Researcher: This site asks a binder to cover a patch of aromatic and aliphatic side chains while accommodating polar loops and arginines around it. The target is a putative phage metallopeptidase domain-containing protein, possibly just one domain of it, and the binder is a helical miniprotein of 64 residues.

Target sequence: MMDSPFIIPEPGPDHPANWYRRCLEYPEHVHLKDGEPHMAFLLRTDPLFESDRRILGAVHLPRVQGKLNRVFLWMVERMFGAMPDFLVVLDGEYWTAADDRHREILIFHELSHCVHATDGDGEPRYDDETGRPIWKLTGHSVEEFTSVVRRYGAWNDELREFVGAAGVRVDRGQGR

Starting binder: MKELDFDKEPRDHMLKFIMKILEANEKGGFNDDAFLKRLEEFLDDDPDKELGERLRDTFKELLE

Co-folded model of the target and the binder:
């Protein structure tokens, strides 16, 4: 049974938007709670692999470079009934099988990609015509090979912050 | 122009196209010529020819 590689989730208790709304209450996503972006969700029916790793989620800005963006936006708006600011795509098999906690973690993770664009001074940017936030995507805090960390430890500030967030700490007898 | 009414096959065809375009755009080097080429392929490969004709008319209006 080969259906579409993407489906729009049906309304109901398993819809990803339920976990999205929950995640907006966490302080890490206050900019989304305040900015109220329009979110659209898709479930992927085929697993996506990158470098032999299954990709459980992705976030897209539903726009393209060039003059034909206008045509593209029209298609997106007709597909979803309104123009989304972000399009969140989730692995359908994972989503179906995941428990409540793992669903929340996945959504929290994907929302971490969704940020308010800033200017050169770090101030939030807004669309001059609509007054709405200008949204963008950000990458993960760390991308590193395990072998590099095994040999050199947390060798830069991003890795040190990442390790610290996990609650990993020096043995009580080593530091203060 | 009326909003499109999506049966399952035309909806799935269009959704697949949207995602292909987003993926191509994110990889870089995407331009209007690349978009147009894929759009023509989408319209020619459309399982619902009536829908494809309506889309062509709409796109011409949007580009004018």
């Amino acid at each position: 049974m080969m259906d579409s590689p993407f489906i729009i989730p049906e309304p109901g208790p398993d819809h990803p938007a339920n976990w999205y709304r929950r995640c907006l209450e966490y302080p890490e996503h206050v900019h989304l709670k305040d900015g109220e972006p329009h979110m659209a969700f898709l479930l992927r029916t085929d697993p996506l692999f990158e470098s032999d790793r299954r990709i459980l989620g992705a976030v897209h800005l539903p726009r393209v470079q060039g003059k034909l963006n206008r045509v593209f936006l029209w298609m997106v708006e007709r597909m979803f009934g309104a123009m989304p600011d972000f399009l969140v795509v989730l692995d359908g098999e994972y989503w179906t099988a995941a428990d409540d906690r793992h669903r929340e973690i996945l959504i929290f993770h994907e929302l971490s990609h969704c940020v308010h664009a800033t200017d050169g001074d770090g101030e939030p940017r807004y669309d001059d015509e609509t007054g709405r936030p200008i949204w963008k995507l950000t990458g993960h805090s760390v991308e590193e090979f395990t072998s590099v960390v095994r040999r050199y430890g947390a060798w830069n500030d991003e890795l040190r912050e990442f390790v610290g967030a996990a609650g990993v700490r020096v043995d009580r007898g080593q530091g203060r | 122009m009326k909003e499109l009414d999506f049966d399952k096959e035309p909806r799935d065809h269009m959704l697949k196209f949207i995602m292909k375009i987003l993926e191509a755009n994110e990889k870089g080097g995407f331009n209007d010529d690349a978009f147009l080429k894929r759009l023509e392929e989408f319209l020619d490969d459309d399982p619902d020819k009536e829908l494809g004709e309506r889309l062509r008319d709409t796109f011409k209006e949007l580009l004018e």

How do they meet?

Modeller: All structures and binding effects here are a model's predictions, presumably reasonable but not measured. The binder's first helix lies against target F72, M75 and M79 and reaches target F6, L42 and H60. Its second helix meets the region around target L68, and its third covers target V71 and W74.

Researcher: What happens with M19V and N25Q?

Modeller: The pair is expected to help and becomes the working design. In the first helix, M19 reaches target F6, L42, H60 and L87, whereas valine touches only target F6. Q25 keeps the asparagine's hydrogen bonds to the backbone of target R63 and Q65. Binder K8 and D12 gain hydrogen bonds to target S4, so a smaller residue 19 may let the helix settle differently, though neither mutation is isolated.

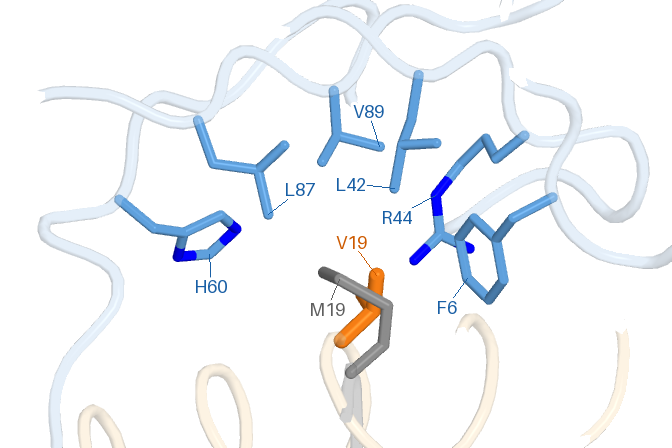
M19V is shown with the old side chain gray, the new one orange and target residues, including F6, L42 and H60, blue. Only one of the repeated predictions is pictured each time, with dashes for its possible hydrogen bonds; the description keeps to bonds found in a majority of the models.

Researcher: And K8I with L22I?

Modeller: That variant scores far below the working design. Residue 8 trades its hydrogen bond to target S4 for contact with target W74 and R78, and binder D12 also loses its bond to S4. I22 keeps leucine's neighbors, target H60, P62 and F72. The binder's N-terminal end apparently rearranges, and its new contacts do not seem to compensate.

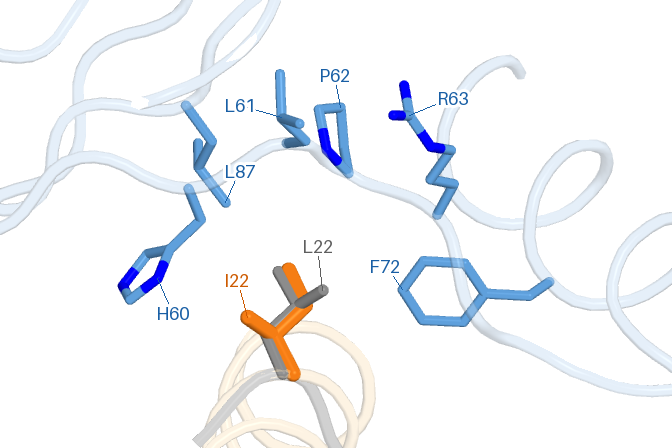
L22I is shown beside target H60, P62 and F72.

Researcher: What about R11L, D12Q and L15Y in the first helix?

Modeller: The calculation disfavors them. L11 only grazes target M79, which arginine lay against, and Q12 bonds to target S4 through backbone while losing target P5. Y15 keeps leucine's contacts with target I8, L42, M79 and F80 and adds a hydrogen bond to the M79 backbone. However, binder I18 and F42 leave target M75, perhaps because the larger ring displaces the helix.

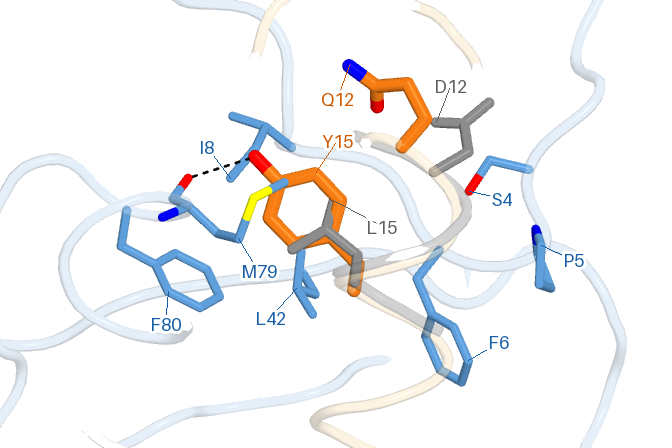
L15Y and D12Q are shown with target S4, P5, M79 and F80.

Researcher: How do K20D, L62I and E64Q fare?

Modeller: They score above the working design, and all are carried forward. In the third helix, I62 keeps leucine's backbone hydrogen bond to target R70 and its contacts with target V71 and W74, and now also rests against R70. The branched side chain may fit better there. Residues 20 and 64 have no lasting target contact before or after, but their changed charges could contribute.

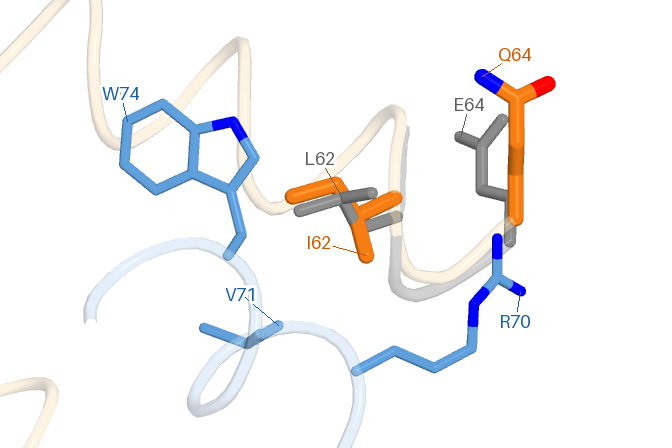
L62I and E64Q are shown near target R70, V71 and W74.

Researcher: What does V19M with F59I do?

Modeller: It is expected to hurt. Methionine regains target L42, H60 and L87, but the hydrogen bonds from binder K8 and D12 to target S4 disappear. In the third helix, F59 spans target V71, W74 and M75, while isoleucine reaches only V71. Either change could be responsible.

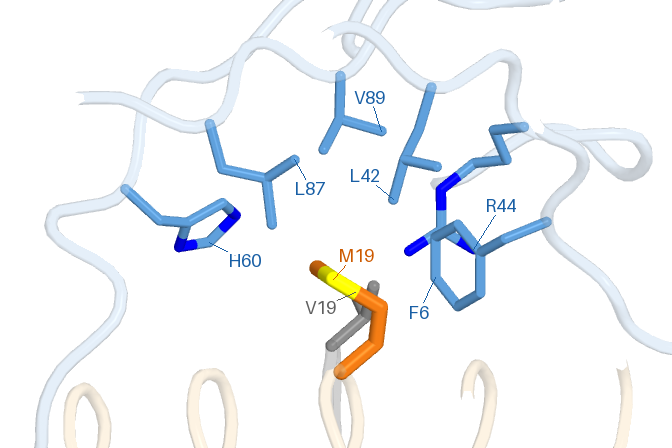
V19M is shown among target F6, L42, H60 and L87.

Researcher: And K2Y with E50A?

Modeller: These score about level with the working design, which stays as it is. Neither position, in the N-terminal loop and third helix respectively, holds a stable target contact before or after, which probably explains the indifference.

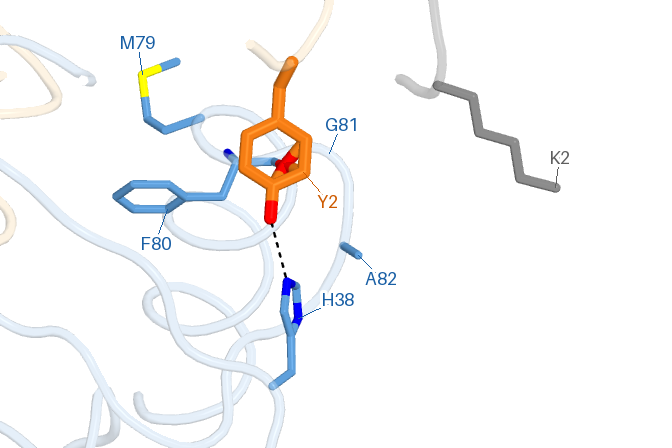
K2Y is shown near target M79 and F80, with the old binder overlaid on the new pose.

Researcher: What comes of I21F and F42R?

Modeller: The calculation strongly disfavors this variant. F21 keeps isoleucine's contact with target F72 and adds target V64. In the second helix, arginine loses the contact F42 makes with target M75, and binder F59 loses M75 too. A charge probably suits this nonpolar cluster poorly, although crowding by F21 is also possible.

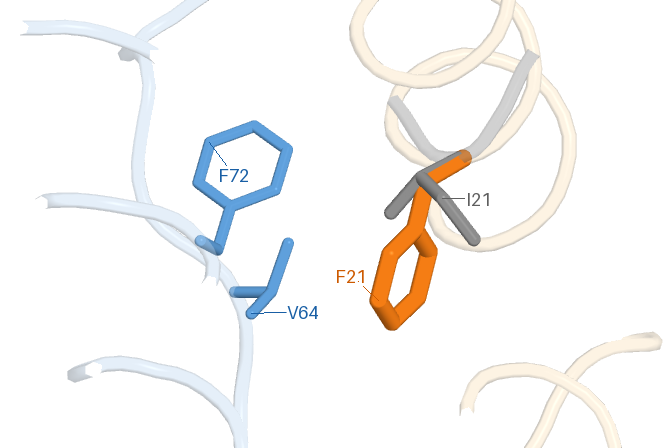
I21F is shown against target V64 and F72.

Researcher: How about D12L and D32R?

Modeller: Together they are expected to hurt a great deal. L12 still touches target S4 but cannot supply aspartate's side-chain hydrogen bond. In the second helix, D32 sits against target G66 and K67 and bonds to the K67 backbone, whereas arginine merely brushes target L68. Both aspartates can accept hydrogen bonds from the target's loops, a role neither replacement seems to fill.

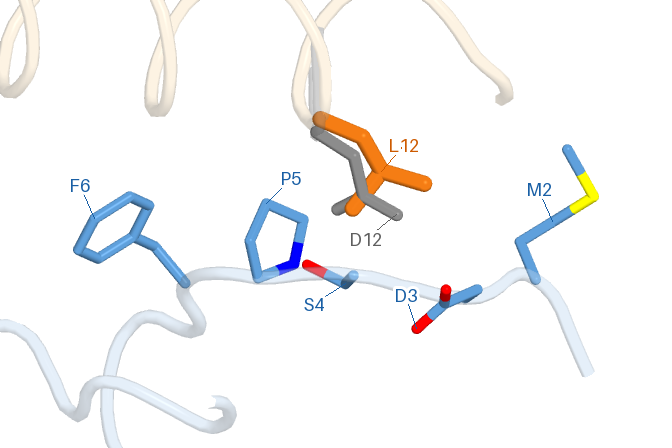
D12L is shown beside target S4, P5 and F6.

Researcher: And M1S with F6L in the binder's N-terminal loop?

Modeller: The calculation shows no real preference, so neither is kept. S1 brushes target R78 where methionine had no persistent contact. Binder F6 lies against target R78 and M79, and leucine retains only a faint touch on M79, suggesting that this ring contributes little.

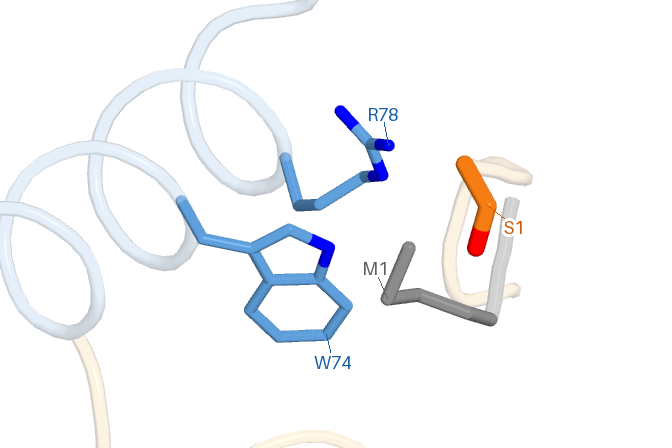
M1S is shown near target W74 and R78, with the old binder overlaid on the new pose.

Researcher: What about D12S and F59H?

Modeller: This variant scores below the working design. Serine preserves the hydrogen bond to target S4 but loses target P5. Histidine keeps target V71 and W74, exchanging M75 for R70, while binder T58 leaves W74 and binder I62 loses its bond to R70. A smaller, more polar ring may seat the third helix less well.

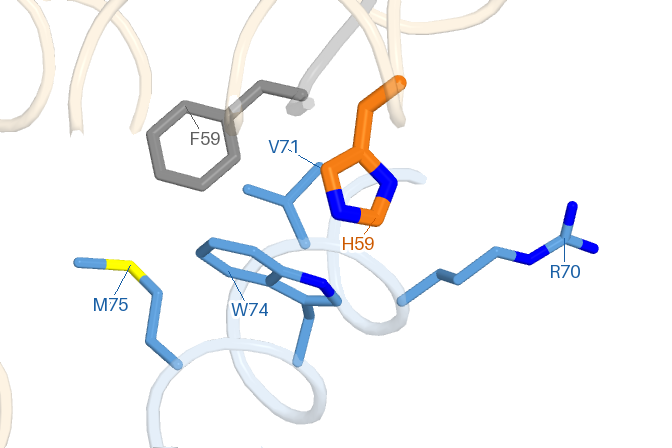
F59H is shown with target R70, V71, W74 and M75.

Researcher: How do L4I, E50A and F59V compare?

Modeller: They are disfavored by the calculation. I4 loses leucine's contact with target W74, and V59 keeps only target V71. Binder T58 and I62 also leave W74, though binder L51 reaches it. Since E50A is part of an earlier neutral pair, poorer coverage of the tryptophan is the likelier cause.

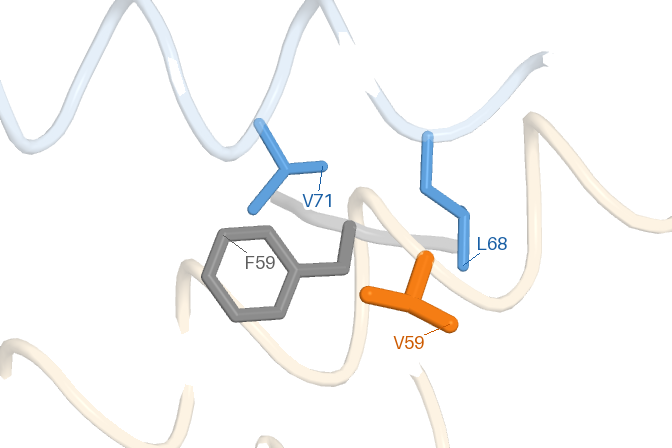
F59V is shown near target L68 and V71, with the old binder overlaid on the new pose.

Researcher: What happens with K16Y, I18W and V19L?

Modeller: They score far below the working design, and the binder's placement is too uncertain to read new contacts. Beforehand, K16 touches target P5 and F6, V19 touches target F6, and I18 nestles among target F72, M75, V76 and M79. Tryptophan may be too large for that space, but all three side chains grow at once.

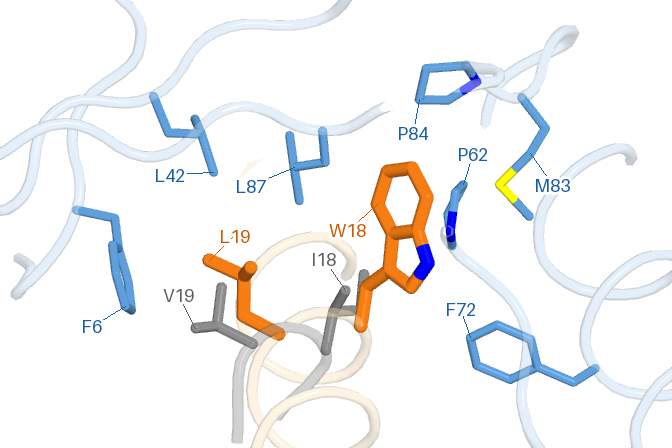
I18W and V19L are shown with target F6, L42, F72 and L87.

Researcher: And binder F6H, L15I and F17L?

Modeller: They are expected to make little difference and are not adopted. H6 leaves target R78 and M79, while binder D5 gains a salt bridge to R78. I15 keeps target I8, L42 and M79, exchanging F80 for target F6, and L17 still touches target M75. These first-helix positions seem to tolerate similar nonpolar residues.

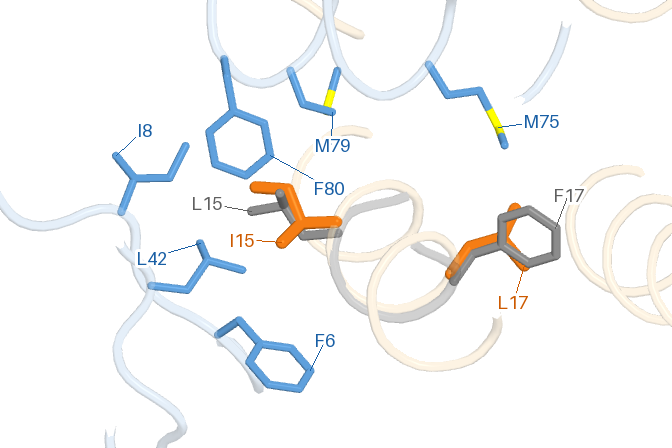
L15I and F17L are shown with target I8, L42, M75 and M79.

Researcher: What about binder F6Y with L39Y?

Modeller: The calculation disfavors them heavily. Y6 loses target R78 and M79, but so does histidine in a neutral variant. L39, in the second helix, only skims target V71 and M75, and tyrosine skims M75 alone, while binder F59 loses target W74. The bulk of Y39 may disturb the helical bundle, though the contacts hardly explain so large a drop.

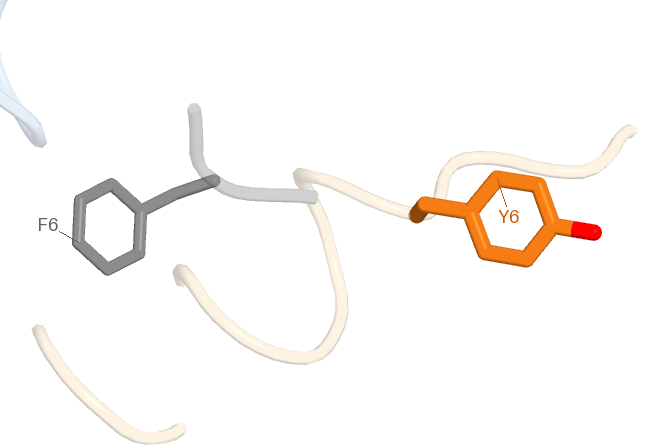
Binder F6Y is shown with the old binder overlaid on the new pose and no target residue near enough to draw.

Researcher: How do M14R, L22V and E26H do?

Modeller: They are expected to hurt substantially. R14 keeps target M79 but loses methionine's contact with target M75. V22 keeps target H60 and F72, swapping P62 for L87, and residue 26 only grazes H60 either way. Putting a charge beside the methionines and shortening residue 22 could both loosen the first helix's fit.

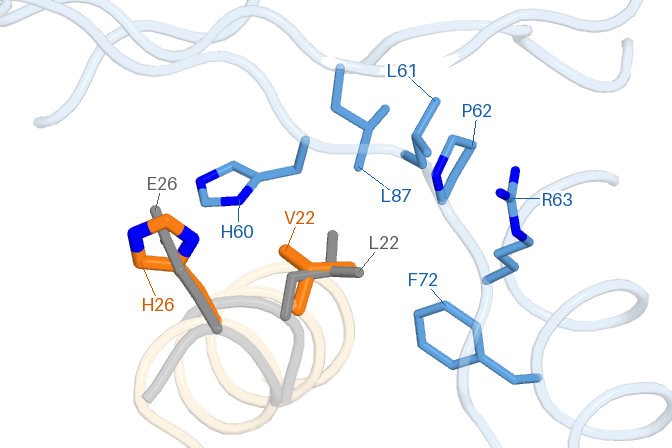
L22V and E26H are shown near target H60, P62, F72 and L87.

Researcher: And I21V, L36W and L55F?

Modeller: That combination scores below the working design. Each position keeps its partner: 21 with target F72, 36 with target L68, and 55 with target W74. The contacts leave the decline unexplained, and the larger rings find no additional partners.

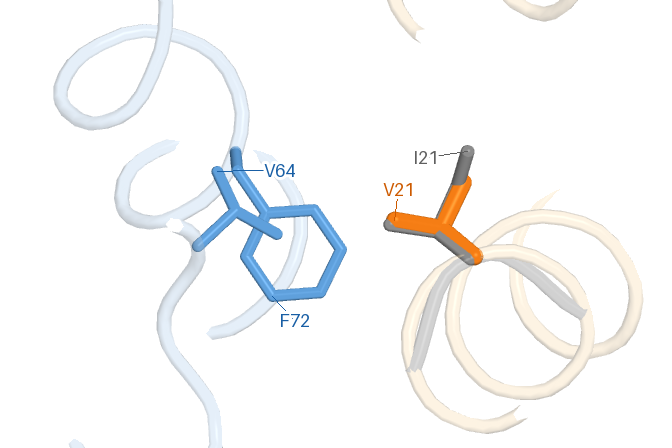
I21V is shown beside target V64 and F72.

Researcher: What does M1S with L4I do?

Modeller: It is disfavored by the calculation. Residue 1 stays clear of the target, while I4 trades leucine's contact with target W74 for a backbone hydrogen bond to target R78. Binder K8 also loses target S4. With M1S seemingly tolerated earlier, L4I is the likelier culprit, and both variants containing it lose that W74 contact.

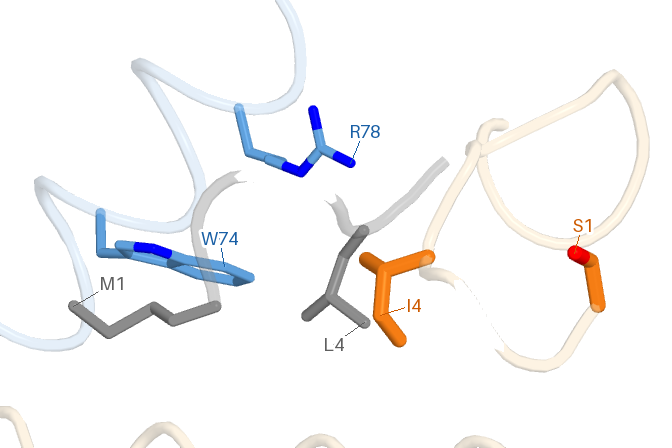
L4I and M1S are shown near target W74 and R78.

Researcher: And V19M with I62L?

Modeller: These reversions are expected to hurt. M19 adds target L42, H60, L87 and V89, yet binder K8 and D12 again lose their bonds to target S4. L62 keeps its backbone bond to target R70 but no longer rests against it. The loss at S4 accompanies both returns to methionine, suggesting that deeper reach here costs contacts further along the helix.

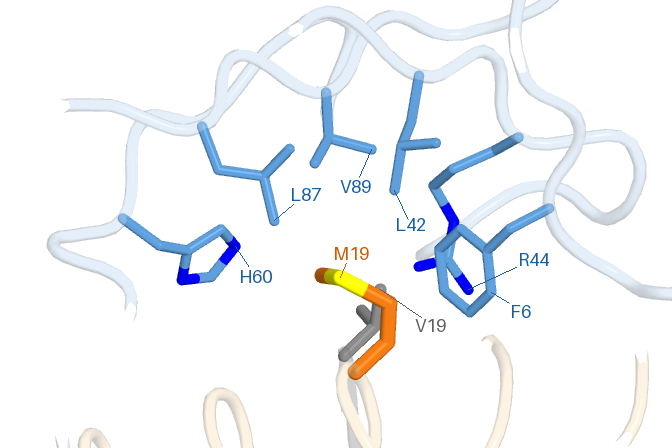
V19M is shown with target L42, H60, L87 and V89.

Researcher: Which design comes out best overall?

Modeller: The one carrying M19V, K20D, N25Q, L62I and E64Q. It scores far above the start, with a confidently predicted interface.

Final binder: MKELDFDKEPRDHMLKFIVDILEAQEKGGFNDDAFLKRLEEFLDDDPDKELGERLRDTFKEILQ

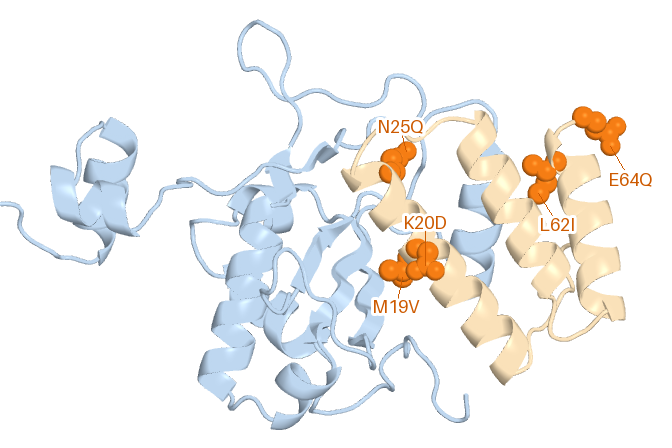
The final complex shows the target in pale blue, the binder in pale orange and the changed side chains as orange spheres.

Researcher: What does this target want from a binder?

Modeller: The predictions favor close nonpolar coverage of the target helix. Binder M14, I18, L22 and F42 cover target F72, M75 and M79 between them, and L4, F59 and I62 gather around target W74. They favor phenylalanine at 59, leucine or isoleucine at 15, and a compact valine at 19. At the edges, they favor hydrogen-bonding side chains: K8 and D12 toward target S4, and Q25 and D32 toward the backbone from target R63 to K67. Binder E23 adds a salt bridge to target R44, while positions 1, 2, 6 and 50 look more tolerant.

The calculation argues against arginine at 14, 32 or 42, bulky aromatics at 18 or 39, smaller residues at 59, and β-branched residues at 4 or 22. Because these mutations come in combinations, each preference remains an inference.